User: The target is a pimeloyl-ACP methyl ester carboxylesterase from Bacillota, possibly just one domain of it, and the design is a 71-residue minibinder.

Target sequence: MPYIFIHGLGQNSSSWDKMLSLMTQPIPTVCPDLFGLLNNKEVTYENLYDAFAEYCNNISGPLNLCGLSLGGVLALNYAIDYPTKVQSLVLISAQYKMPKKLLKFQNIIFRLMPEVAFKSMGIKKRDCIGLISSMIDLDFTKKLNNISCHTLIICGSKDGANKKAAKKLAHNISKSQLHLIKKTGHEVNIEAPEKLVSILRL

Starting binder: MTKEKKEELEEKLEEALKKVIKLIKKVQKLIKNNGPDSEETERRAKEFFDFIMERMQEFLEELEDLEEDEE

Computed backbone of the complex, before any changes:
């Protein structure tokens, strides 16, 4: 039963490397490159989720999912849709209801930004804007009770908005535990890999 | 939302927007002078992106605080 580590927007599969190097247990792990799963399909949340779900469905047995940010949204969505496929769920810096007005404002700003600003993210500006647009209406609030597995909810203490989402997730997912990591921002897998290994008992 | 907190948020938004516009103009000038692939253009564009992401997180936090006060 492998651990599947799902990176966020602006990261890639190697973003888990530091955490993986600190593991003391030889547990099977996989770190898919999310945008590679699309196989040249249009970059939308629907296409990304369908590709991610197909990827997970092709792995036998129940899964251990650990997603950060965008990867957390995908993992949450999958655990809701396929509860018997998910043995454990870890949500890091994840939203469960998109802040529509802020995402629309963010996309306005992104349209003004030069393409070179998006090189570090590993996807084109057009695709980033399109992905965000396709996510604006996502709201899993009424479906959180479909999650039946043990769930770890992790957020950095400096990630104020996602910290509030983490507290609401913990309130609405019955078999969950909340971990707030001191002095840590949004990219917990980069900023606090030791704490992640400890919390996940890897 | 109190009237004072709404006015404070709007003031912060205006200040952030002015800084965003200044940074956009700086990056546009660098592209014109050095091209889009120069090291300086890439460094400044990344700083601008990071600034935007930080401001979005701060605004989201303040919006979540205001929604909690409605209870």
């Amino acid at each position: 039963m492998p651990y599947i580590f799902i990176h966020g927007l602006g990261q890639n599969s190697s973003s888990w490397d530091k955490m993986l190097s600190l593991m003391t247990q030889p547990i099977p792990t996989v770190c898919p490159d999310l945008f590679g799963l699309l196989n040249n399909k249009e970059v939308t949340y629907e296409n990304l989720y369908d590709a991610f779900a197909e990827y997970c469905n092709n792995i036998s047995g129940p899964l251990n999912l650990c997603g950060l940010s965008l990867g957390g949204v995908l993992a949450l969505n999958y655990a809701i849709d396929y509860p018997t496929k998910v043995q454990s769920l870890v949500l890091i810096s994840a939203q469960y209801k998109m802040p529509k007005k802020l995402l629309k404002f963010q996309n306005i700003i992104f349209r003004l930004m030069p393409e070179v600003a998006f090189k570090s993210m590993g996807i084109k500006k057009r695709d980033c804007i399109g992905l965000i647009s396709s996510m604006i209406d996502l709201d899993f609030t009424k479906k959180l009770n479909n999650i039946s597995c043990h769930t770890l909810i992790i957020c950095g203490s400096k990630d104020g908005a996602n910290k509030k989402a983490a507290k609401k997730l913990a309130h609405n997912i019955s078999k969950s535990q909340l971990h707030l990591i001191k002095k840590t921002g949004h990219e917990v897998n980069i900023e606090a890999p030791e704490k992640l290994v400890s919390i996940l008992r890897l | 939302m109190t009237k004072e907190k709404k006015e404070e948020l709007e003031e912060k938004l205006e200040e952030a927007l002015k800084k965003v516009i200044k940074l956009i103009k700086k990056v546009q000038k660098l592209i014109k002078n050095n091209g889009p692939d120069s090291e300086e253009t890439e460094r400044r564009a990344k700083e601008f992106f990071d600034f935007i992401m930080e401001r979005m997180q701060e605004f989201l936090e303040e919006l979540e605080d205001l929604e909690e006060d409605e209870e």

Where does the binder sit?

Model: It lies along a largely hydrophobic, mostly helical stretch of the target that includes L102, F105, I109, F110, M113, P114 and A117. Binder helix 2 supplies most of the contacts, with helix 1 alongside. At the edges, acidic binder residues form salt bridges with the target's K119, K164 and K168.

All structures and outcomes here come from computational prediction, and none has been tested experimentally. Each mutant is built on the incumbent, the best design so far, and compared with it.

User: What happens with M to I at position 56?

Model: The mutation is predicted to be neutral. In helix 2, M56 rests against the target's F105 and Q106. Isoleucine keeps Q106 and trades F105 for L102 and I109, so one hydrophobic side chain seems to stand in for another. The starting design remains the incumbent.

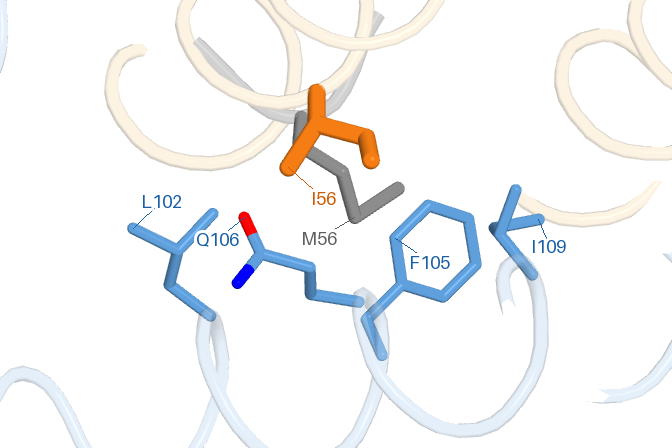
M to I at position 56 near target L102, F105, Q106 and I109, with the old side chain gray, the new one orange and target residues blue. Throughout, dashed lines are the polar contacts of just the one model drawn; a bond that most other predictions lack is treated as absent in the text.

User: And A to V at position 45?

Model: This is predicted to be tolerated, with no real gain, so A45 stays. The helix 2 alanine touches target V116 and A117, whereas valine reaches only A117 and the binder shifts. Binder Q28 gains a hydrogen bond to the backbone of target L112, but contacts with target F105, F110 and M121 are lost. The extra bulk appears to be accommodated by repositioning.

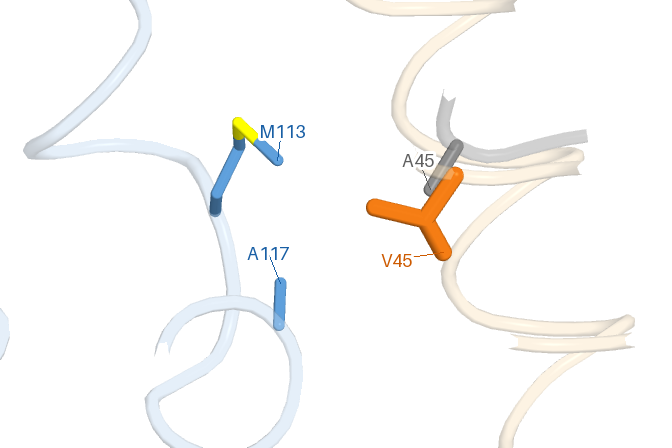
A to V at position 45 near target M113 and A117, with the old binder laid onto the new pose.

User: What about M to Y at position 53?

Model: Tyrosine is predicted to be damaging and is not kept. M53, in helix 2, leans on the target's F110, and the mutant cannot be placed on the target with confidence. A rigid ring with a hydroxyl may fit poorly where a flexible methionine sits, though there is no reliable structure to show it.

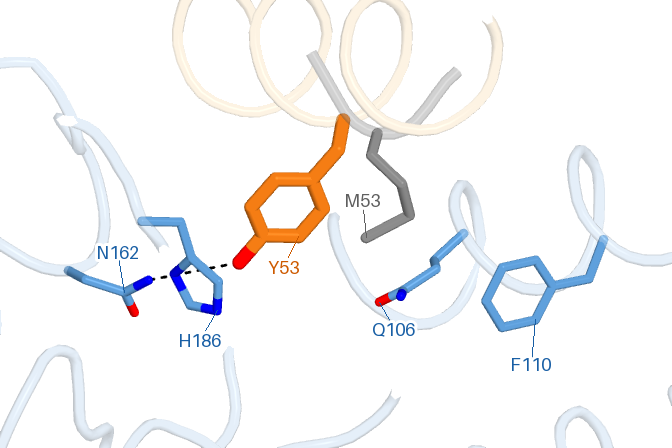
M to Y at position 53, with target Q106, F110, N162 and H186.

User: How does M to Q at position 56 fare?

Model: It is predicted to be deleterious, so methionine stays. The packing of M56 against target F105 and Q106 gives way to an uncertain binding arrangement. Glutamine is about as long as methionine but polar, and since isoleucine is tolerated, hydrophobic character probably matters more here than exact shape.

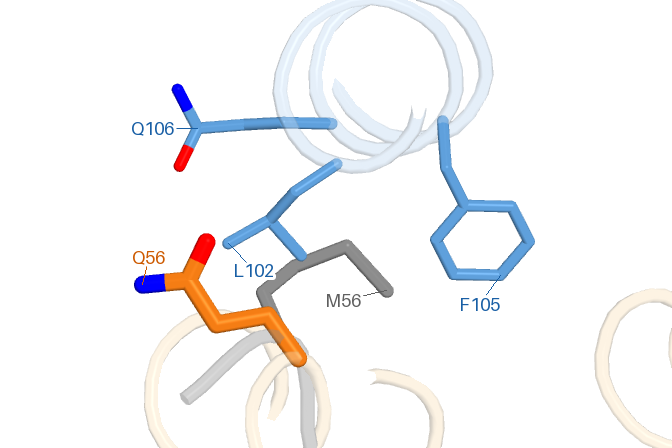
M to Q at position 56, with target L102, F105 and Q106.

User: What does L to I at position 63 do?

Model: The swap is predicted to be neutral and is not carried forward. L63, late in helix 2, has no consistent contact with the target, and isoleucine only grazes target L102. Little at the interface changes.

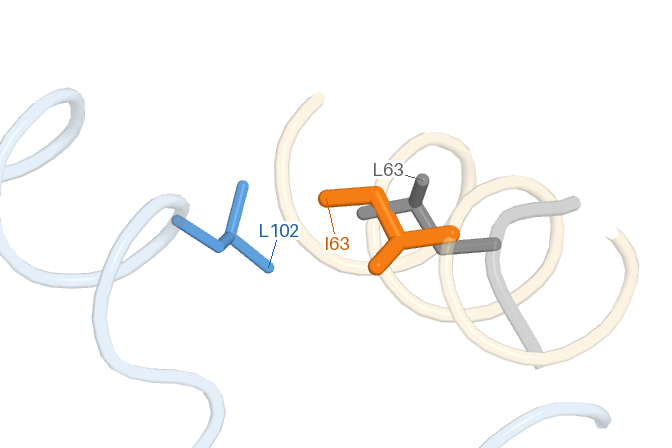
L to I at position 63 beside target L102.

User: Suppose L to F at position 60 comes with E to M at position 64?

Model: Together they are predicted to be tolerated, leaving the incumbent in place. Both sit in helix 2. L60 contacts target P99, L102 and A161, and phenylalanine holds on to all but P99. Methionine gives up E64's salt bridge with target K168 and lies against target K164 instead. That salt bridge looks dispensable, although the effects of the two mutations could offset each other.

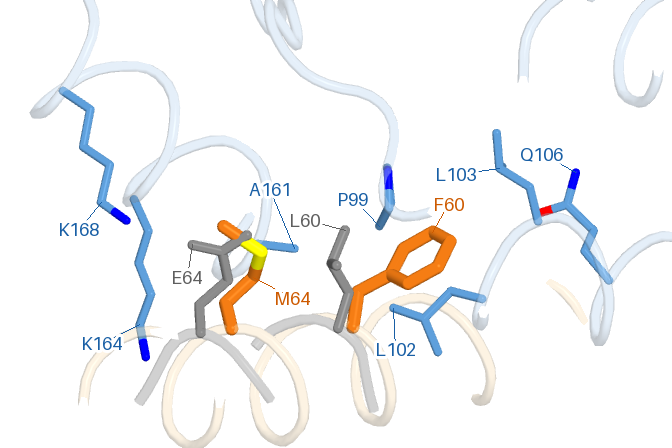
L to F at position 60 and E to M at position 64, with target residues including P99, L102, A161, K164 and K168.

User: And Q to H at position 57?

Model: The prediction is neutral, and Q57 stays. This helix 2 glutamine brushes the target's D159, A161 and N162, while histidine settles against target H186. The new contact brings no evident advantage.

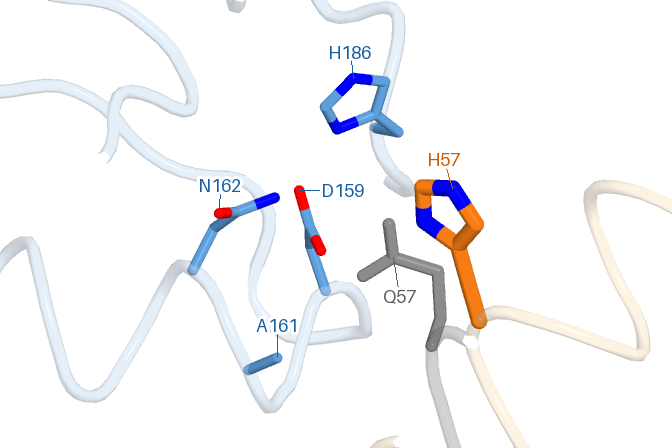
Q to H at position 57, with target D159, A161, N162 and H186.

User: What about E to M at position 68?

Model: It is predicted to be tolerated, though with some doubt, and is not adopted. E68, near the end of helix 2, makes only glancing contact with target K164. The mutant ranks about level with the incumbent, yet its placement on the target is unreliable, which the loss of so faint a contact does not explain.

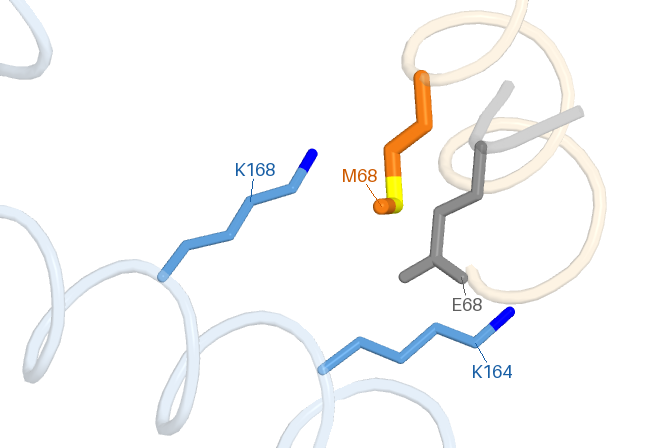
E to M at position 68, with target K164 and K168.

User: How about I to V at position 52?

Model: This mutation is predicted to be strongly beneficial, and the mutant becomes the incumbent. In the middle of helix 2, I52 contacts only target I109, but valine nestles against I109, F110 and M113. Elsewhere, binder F48 gains target P114, and binder F59 gains target L102. Valine is one methylene smaller, which may let the helix sit closer and bring its neighbours into contact.

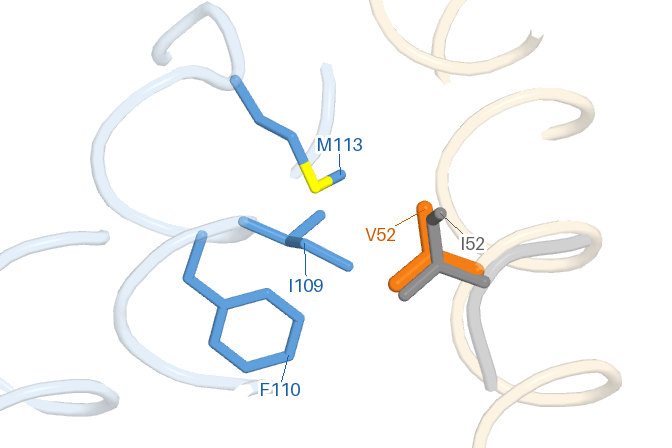
I to V at position 52, with target I109, F110 and M113.

User: Then what does V to M at position 52 do?

Model: Methionine is predicted to be severely damaging, so V52 is retained. Where valine fits against target I109, F110 and M113, the mutant has no dependable bound structure. All three residues seen at this position are hydrophobic and the smallest does best, which suggests that space is tight.

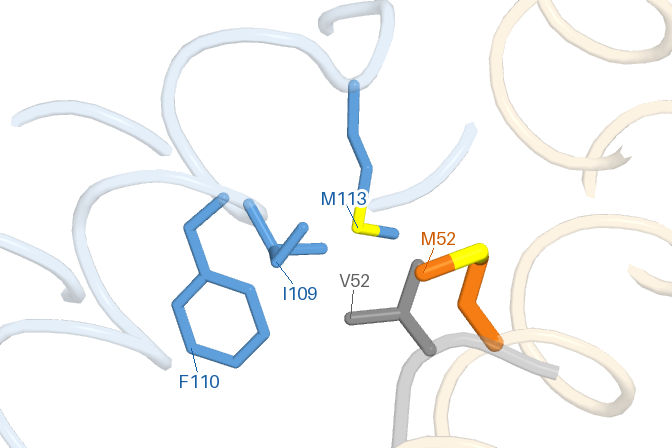
V to M at position 52, with target I109, F110 and M113.

User: And E to Q at position 61?

Model: That is predicted to be deleterious, and E61 stays. The helix 2 glutamate lies against target G160, whereas glutamine only skims G160, A161 and K164. The two are nearly the same shape, so the lost negative charge near target K164 may matter, although E61 shows no salt bridge.

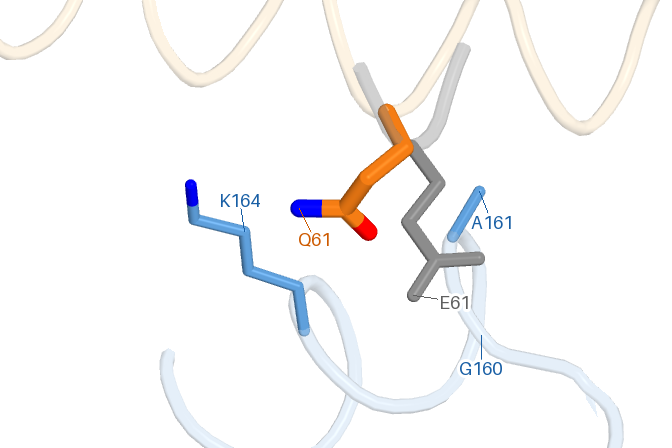
E to Q at position 61, with target G160, A161 and K164.

User: What about I to A at position 31 together with A to L at position 45?

Model: The pair is predicted to be damaging, and neither is kept. In helix 1, I31 lightly touches target V116, and alanine makes no lasting contact. Leucine at 45 meets target P114 and A117 in place of V116 and A117, and the binder moves. Binder S38 gains a hydrogen bond to target K119, and binder E42 forms hydrogen bonds with target S120. However, binder L13 leaves target F105, binder V20 leaves target I109, and the salt bridge from binder D37 to K119 breaks.

Valine at 45 also shifts the binder, so bulk there may cause the movement, but the decline cannot be assigned to either mutation alone.

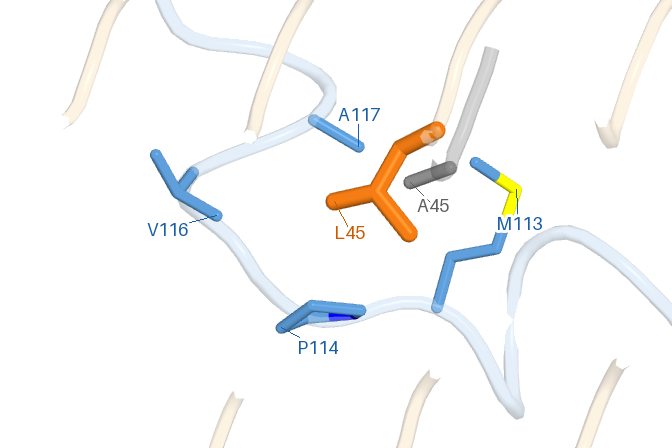
A to L at position 45 near target M113, P114, V116 and A117, with the old binder laid onto the new pose.

User: What happens with I to T at position 24?

Model: Threonine is predicted to be highly advantageous, making this mutant the new incumbent. I24, in helix 1, rests on target L112, while threonine rests on P114. Binder V20 now reaches L112, and binder I31 packs against target V116. No hydrogen bond from the threonine to the target appears, so the gain may come from a smaller side chain letting helix 1 settle.

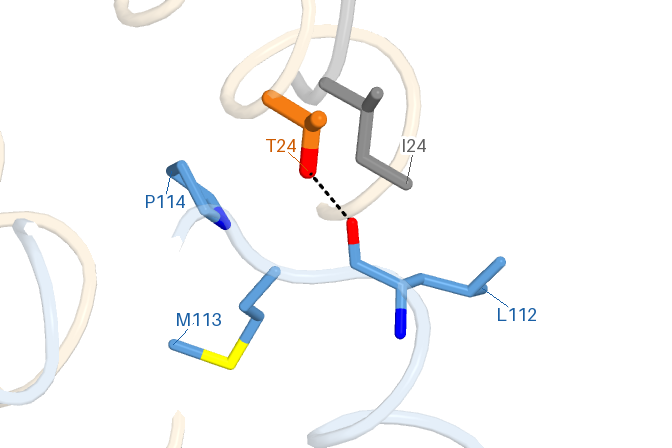
I to T at position 24, with target L112, M113 and P114.

User: And V to A at position 20 with E to Q at position 64?

Model: The combination is predicted to be beneficial, and both mutations enter the incumbent. In helix 1, alanine keeps V20's contact with target I109 but lets go of L112. In the preceding design, E64 lies against target A161 and K164, with a backbone hydrogen bond to K164. Glutamine keeps that packing and instead hydrogen bonds to the backbone of A161, plausibly because its amide can donate a hydrogen bond where glutamate cannot. Binder M56 also gains target L102, while binder F59 loses target F105. Neither mutation is seen alone, so the credit cannot be divided.

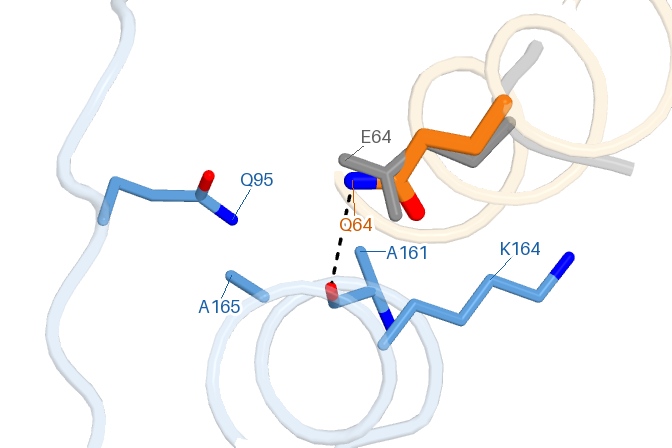
E to Q at position 64, with target Q95, A161, K164 and A165.

User: What about F to R at position 49?

Model: Arginine is predicted to be strongly deleterious, so F49 remains. This helix 2 phenylalanine sits among the target's F110, M113, A117, F118 and M121. Arginine retains only M113 and M121, adding a hydrogen bond to target S120. Binder T24 gains a hydrogen bond to the backbone of target L112, and binder L17 loses target F105. The polar gains apparently cannot repay the cost of replacing an aromatic ring with a charge in a hydrophobic patch.

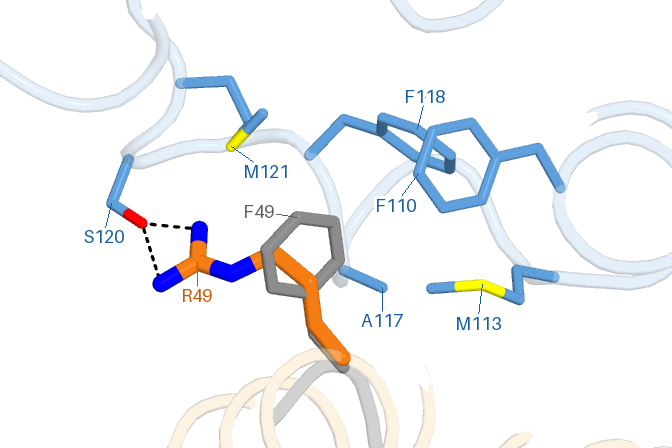
F to R at position 49, with target F110, M113, A117, F118, S120 and M121.

User: Which design is best overall?

Model: It is the one carrying V to A at position 20, I to T at position 24, I to V at position 52 and E to Q at position 64. It ranks far above the starting design, and its interface is predicted with confidence.

Final binder: MTKEKKEELEEKLEEALKKAIKLTKKVQKLIKNNGPDSEETERRAKEFFDFVMERMQEFLEELQDLEEDEE

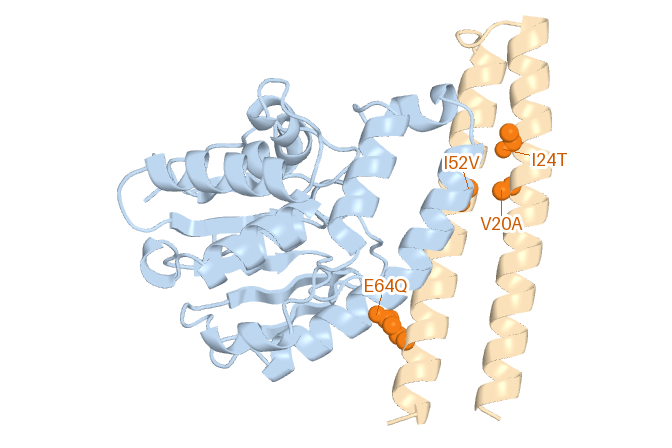
The whole final complex, with the target pale blue, the binder pale orange and the side chains that differ from the start as orange spheres.

User: So what does this target want from a binder?

Model: The predictions favor a closely fitted hydrophobic face on helix 2. That means an aromatic F49 in the patch around target F110 and F118, a compact V52 against target I109, F110 and M113, and M53 on target F110. Position 56 suits a hydrophobic residue, methionine or isoleucine. Binder F48 covers target M113 and P114, binder F59 and L60 cover target L102, and a small A45 preserves the pose.

On helix 1, L13 and L17 cover target F105, and V27 covers target P114. Threonine is favored over isoleucine at 24, and A20 is favored in combination with Q64.

The edges are polar, with binder D37 and E42 pairing with target K119, and binder D65 with target K164. Glutamate is preferred to glutamine at 61, while the substitutions at 57 and 63 make little difference.

The predictions argue against a charge like arginine at 49, side chains larger than valine at 52, tyrosine at 53 and a polar residue like glutamine at 56. They also discourage trading hydrophobic packing for hydrogen bonds at the rim.